# Nanobody replacements against a PanZ family protein

The target is an acetyl-CoA sensor PanZ family protein from Oceanospirillales.

Target sequence: MPVIVEHIHNPTADDQNDLTKTYNDAPDWLKTAEQAGQWMTDILSSSETALYAGRFNDRLIAAAVVQKSESNWHLVWLNVRSVTRDRCVGRRIISELQRMANEHDCSLSAEKPADQQVVEKFPSYLKELMAY

Starting nanobody, numbered sequentially along the chain: QVQLVESGGGLVQAGGSLRLSCAASGFTFRPFVMAWYRQAPGKEREWVAAILVVGGSTKYADSVKGRFTISRDNAKNTVYLQMNSLKPEDTAVYYCYVLNGGGYWGQGTQVTVSA

The predicted pose of the binder on its target:
Amino acid sequence: MPVIVEHIHNPTADDQNDLTKTYNDAPDWLKTAEQAGQWMTDILSSSETALYAGRFNDRLIAAAVVQKSESNWHLVWLNVRSVTRDRCVGRRIISELQRMANEHDCSLSAEKPADQQVVEKFPSYLKELMAY
Amino acid sequence: QVQLVESGGGLVQAGGSLRLSCAASGFTFRPFVMAWYRQAPGKEREWVAAILVVGGSTKYADSVKGRFTISRDNAKNTVYLQMNSLKPEDTAVYYCYVLNGGGYWGQGTQVTVSA
Repeated sequence: MPVIVEHIHNPTADDQNDLTKTYNDAPDWLKTAEQAGQWMTDILSSSETALYAGRFNDRLIAAAVVQKSESNWHLVWLNVRSVTRDRCVGRRIISELQRMANEHDCSLSAEKPADQQVVEKFPSYLKELMAY
Repeated sequence: QVQLVESGGGLVQAGGSLRLSCAASGFTFRPFVMAWYRQAPGKEREWVAAILVVGGSTKYADSVKGRFTISRDNAKNTVYLQMNSLKPEDTAVYYCYVLNGGGYWGQGTQVTVSA
């Protein structure tokens, strides 16, 4: 069953609920706002950021945030819900972001942390993108 | 090249205040999250405060809520940590951190709070 990756512009109430669960389930270092609603509002209201989500069986199970430039989509946030987490969902999201970036003549990137111990805590699919 | 330059650390008496600054440069994209961490001797580095640069949402560790305020100047790509009502327990090296896909650390600045 494929995960459908969508650009989220105006989430429905149900989608907002799913995105809230995805945010709240993220590791502490990714939860940088007191409330998921603040996080969503900040991202959706900015012209330089775009929110993408993975849909599976009509529910959002993952979210990613991209900062876009004329030539690059920079992945700045990614989480897959823990109750449905496996490496295939994360790889699917990154693969689809890469395809969509390529369609816009853009590359997809993420920055590698300088501290190797921090890198070891990341999911393998994110580490692969960070390698180049 | 990405650079994070921290300043504002020092020695202060309990109950006093300090303001830390961290200037970020060399990023292709504006930082997504800027945060402060701290590390006391013999302890693990712990998160203190963060600001989501887009829109300005903030979050604080329970141990500093009401005493510390994180803010930023978007034009300067600089984040500040205003530390009030300082306690000896706040003594640590304070690190600026930027999340922009991957993470970057500053060199750290020492804060020492005497009793």

All structures and effects described here are computed, and none has been confirmed by experiment.

## L52F

In terms of predicted binding, L52F is a step backward from the reference, meaning the best design so far, here the starting nanobody. Leu52 in CDR2 packs against the target's helical Trp39 and Asp42. With phenylalanine the complex cannot be modelled reliably, perhaps because a rigid ring fits this surface less well than a branched aliphatic chain.

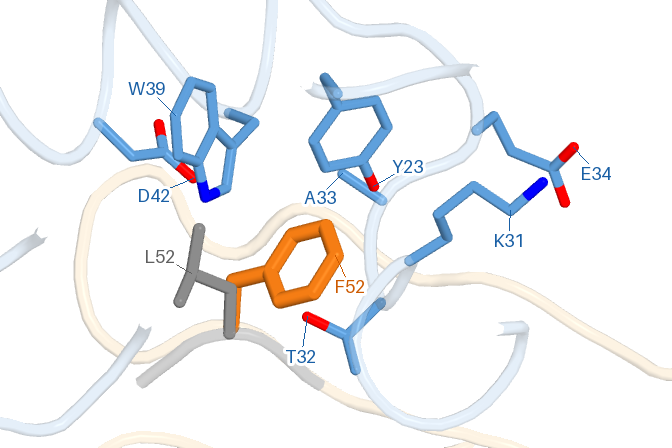
L52F overlaid on the reference pose near target Trp39 and Asp42, with the old side chain gray, the new one orange and target residues blue. These views use one predicted model apiece and draw its polar contacts as dashes; only those that persist from model to model count as bonds in the text.

## N100K

Modelling N100K suggests poorer binding to the target. Asn100 in CDR3 hydrogen-bonds through its backbone to target His74. Lysine could in principle keep that bond, yet the mutant has no dependable pose, so its length or charge may be the difficulty.

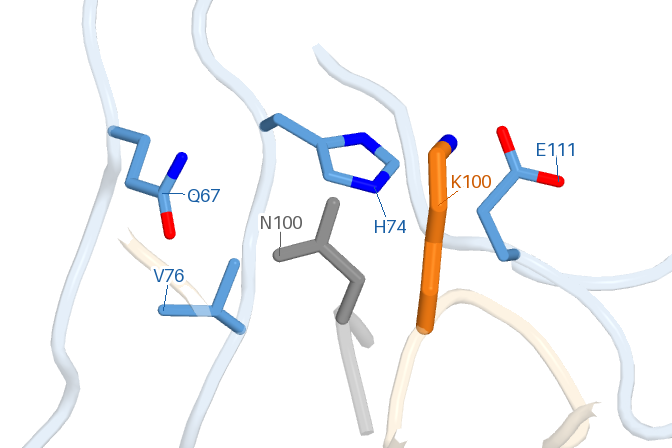
N100K overlaid on the reference pose, with target His74 and Glu111.

## F32M

The F32M mutant, set against the reference, is a weaker predicted binder. Phe32 in CDR1 rests on a hydrophobic patch formed by target Ile43, Val65, Val76 and Trp77. Methionine is also nonpolar, but leaves the docking uncertain. Its flexible chain probably cannot replace the ring's broad face.

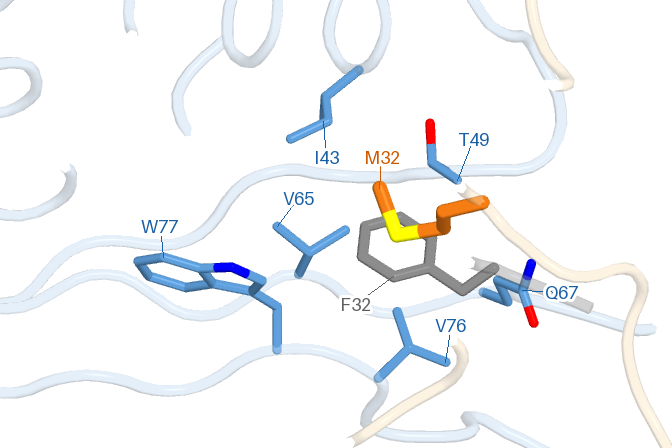
F32M beside target Ile43, Val65, Val76 and Trp77.

## F29E

The effect of F29E on computed binding is a reduction. Phe29 in CDR1 lies against Asn72 and His74 on a target strand. Glutamate trades that aromatic surface for a charge that is costly to bury, which may be why no convincing complex emerges.

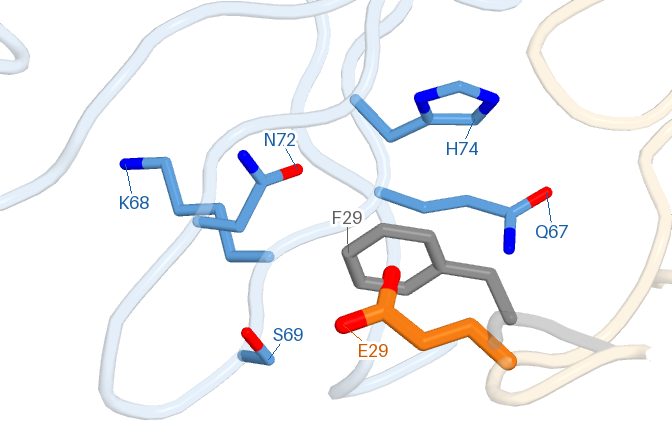
F29E overlaid on the reference pose, with target Asn72 and His74.

## G55E

If G55E is introduced, binding is expected to weaken. Gly55 in CDR2 only grazes target Asp42, and the mutant's position on the target is unresolved. A carboxylate could repel Asp42, or the loop may need glycine's backbone freedom.

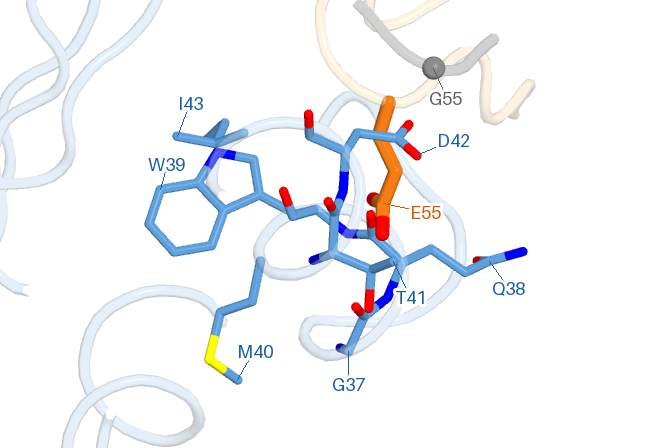
G55E overlaid on the reference pose, with target Gln38, Trp39 and Asp42.

## F32W

For predicted binding, F32W falls behind the reference. Tryptophan keeps an aromatic face for the target's Ile43, Val65, Val76 and Trp77, but gives no trustworthy pose. Together with the methionine result, this suggests that the patch selects for Phe32's particular size and shape.

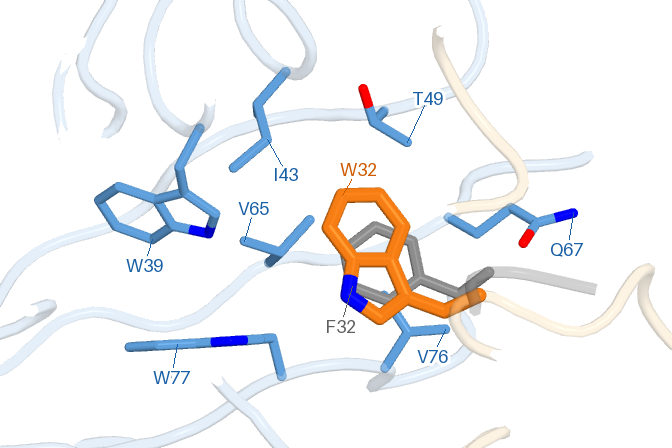
F32W among target Ile43, Val65, Val76 and Trp77.

## L99Y

The calculation for L99Y points to much better binding. Leu99 in CDR3 only brushes target Trp29, Leu30 and Val76, whereas Tyr99 packs against Leu30. Binder Trp105 also gains contact with target Val118. The longer aromatic side chain plausibly fills space that leucine leaves open. This mutant becomes the reference.

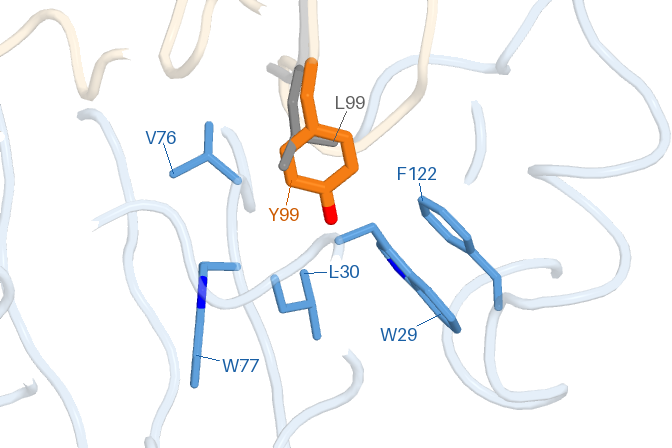
L99Y with target Trp29, Leu30 and Val76.

## S57G

Against the new reference, S57G is a far weaker predicted binder. Ser57 in CDR2 touches target Ala33 and hydrogen-bonds to Asp42 through both backbone and side chain. Glycine removes the hydroxyl and may loosen the loop, either of which could explain why the mutant has no well-defined pose.

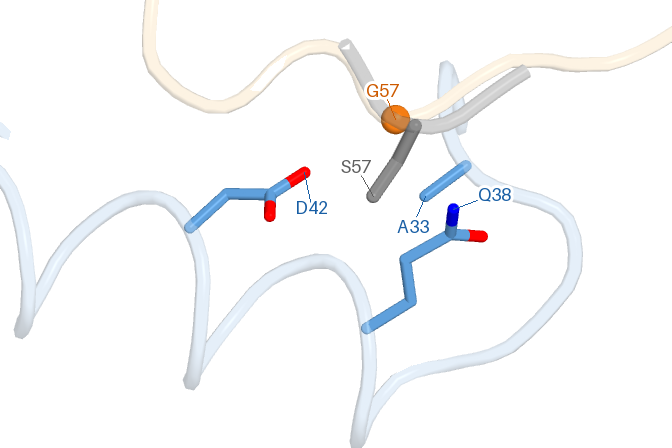
S57G beside target Ala33, Gln38 and Asp42.

## K59F

The computed effect of K59F is a large reduction in binding. Lys59 in CDR2 lies along the target loop at Ala33 and Glu34. The mutant docks differently, with Phe59 against target Pro11, Gln16 and Met40. A flexible, positive side chain probably suits that acidic loop better than a ring does.

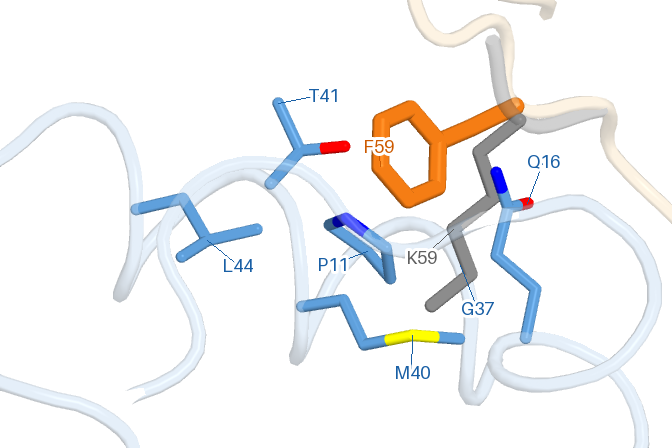
K59F with the reference binder overlaid on the mutant's pose, near target Pro11, Gln16 and Met40.

## R30M

With R30M in place, binding is expected to weaken sharply. Arg30 in CDR1 forms a salt bridge with target Glu48 and a backbone hydrogen bond to Gln67. Methionine keeps much of the length but none of the charge, and the docking becomes unreliable. The salt bridge is the likely critical loss.

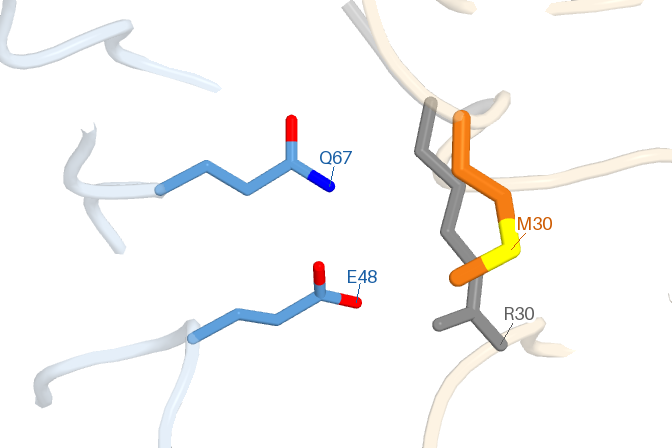
R30M overlaid on the reference pose, with target Glu48 and Gln67.

## L52P

In predicted binding, L52P is a long step backward. Proline lacks Leu52's reach toward target Trp39 and Asp42, and it constrains the backbone. No credible pose is found. As with phenylalanine, a nonpolar side chain of a different shape seems insufficient.

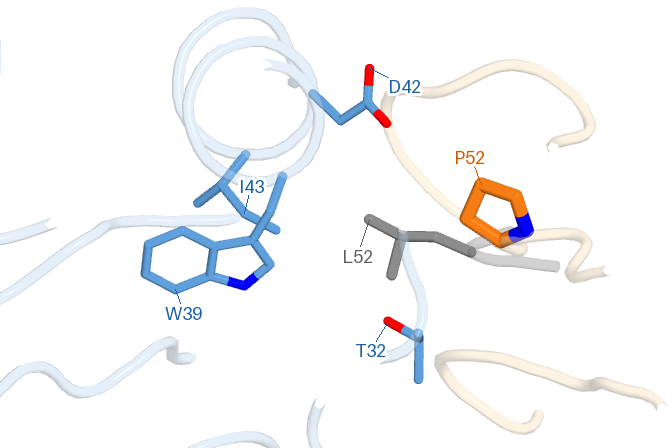
L52P near target Trp39, Asp42 and Ile43.

## G102A

Modelling G102A suggests better binding. Gly102 in CDR3 makes only glancing contact with target Glu111 and Pro113, while Ala102 packs against Glu111, Lys112 and Pro113. The added methyl group, perhaps helped by a stiffer loop, appears to outweigh the loss of packing between binder Ser57 and target Ala33 and between binder Trp105 and target Val118. The reference now carries L99Y and G102A.

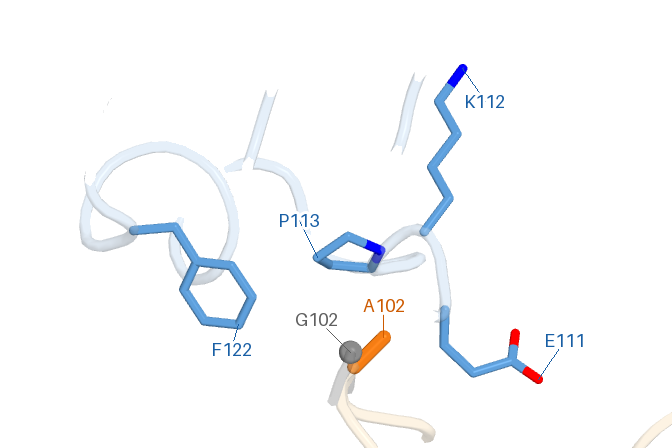
G102A beside target Glu111, Lys112 and Pro113.

## F32K

The F32K mutant is predicted to bind far more weakly than the reference. Phe32 here contacts target Gln67 as well as Ile43, Val65, Val76 and Trp77. Lysine cannot be docked with any certainty, presumably because it both gives up the ring and brings a charge to a largely nonpolar site.

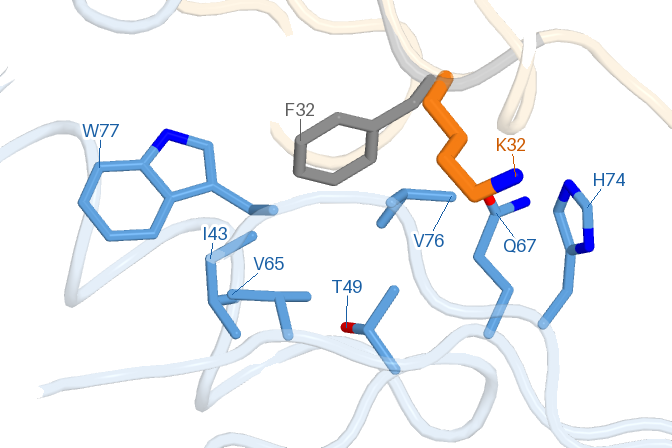
F32K overlaid on the reference pose, with target Ile43, Val65, Gln67, Val76 and Trp77.

## L52W

The effect of L52W on modelled binding is a steep reduction. Tryptophan is much bulkier than the leucine that fits against target Trp39 and Asp42, and it yields no reliable complex. With phenylalanine and proline also disfavored, this site appears closely matched to leucine's shape.

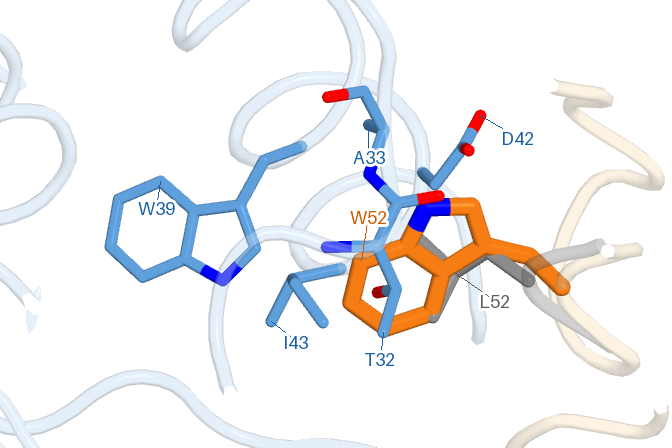
L52W near target Thr32, Trp39 and Asp42.

## F29Y

If F29Y is introduced, binding is expected to improve. Phe29 contacts target Asn72 and His74, whereas Tyr29 keeps His74 and exchanges Asn72 for Ser109 and Glu111. Neighboring binder Arg30 gains hydrogen bonds to the backbone of target Glu48 and Lys68. Unlike glutamate, tyrosine preserves the ring, and its hydroxyl may suit these polar surroundings, though no hydrogen bond from it is seen. F29Y joins the reference.

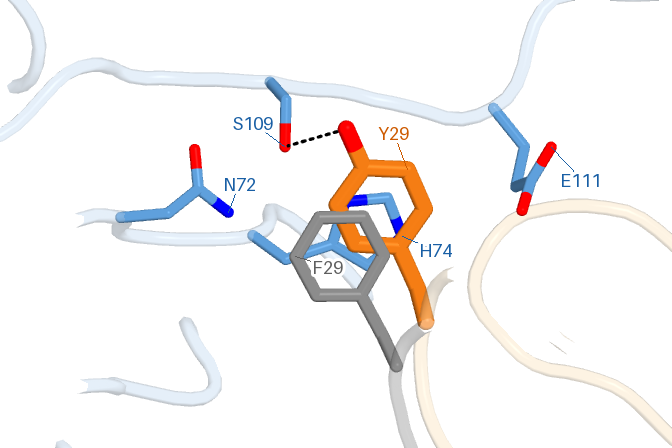
F29Y with target Asn72, His74, Ser109 and Glu111.

## Y97K

In terms of predicted binding, Y97K is a step back from the reference. Neither tyrosine nor lysine at this CDR3 position touches the target consistently, so direct contacts do not explain the result. Elsewhere, binder Tyr29 shifts from target Ser109 and Glu111 back to Asn72, and binder Arg30 loses its hydrogen bond to the Glu48 backbone. Tyr97 may therefore support the binding loops indirectly.

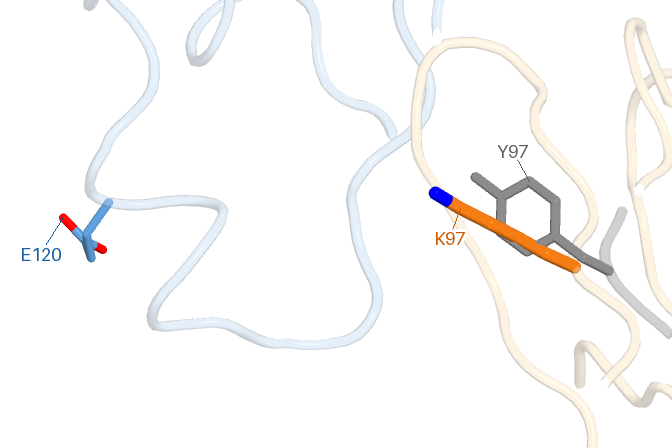
Y97K with target Glu120.

## The resulting design

The best design combines F29Y, L99Y and G102A. It is predicted to bind far better than the starting nanobody, with a confidently modelled interface.

Final sequence: QVQLVESGGGLVQAGGSLRLSCAASGFTYRPFVMAWYRQAPGKEREWVAAILVVGGSTKYADSVKGRFTISRDNAKNTVYLQMNSLKPEDTAVYYCYVYNGAGYWGQGTQVTVSA

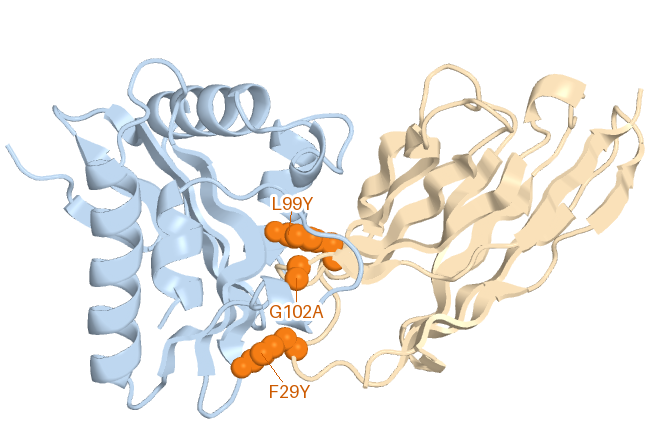
The final complex, with the target pale blue, the binder pale orange and side chains that differ from the start as orange spheres.

## What the target wants from a binder

In CDR1, the predictions favor phenylalanine at position 32 for the hydrophobic patch around target Ile43, Val65 and Val76, arginine at 30 to pair with Glu48, and tyrosine at 29 against His74, Ser109 and Glu111.

In CDR2, they favor leucine at 52 against target Trp39 and Asp42, serine at 57 to hydrogen-bond with Asp42, and lysine at 59 along the loop from Lys31 to Glu34. Binder Tyr60 and Lys65 in the framework also engage Glu34, but were not varied.

In CDR3, the predicted gains come from adding side-chain volume where contact is slight. In the final model, Tyr99 packs on target Trp29 and Leu30 and hydrogen-bonds to the Val76 backbone, while Ala102 rests on Glu111. Asn100, whose backbone bonds to target His74, is preferred over lysine.

The predictions argue against reshaping the binder's Phe32 or Leu52, removing the polar groups at 30, 57 or 59, and introducing glutamate at 29 or 55 or lysine at 32, 97 or 100.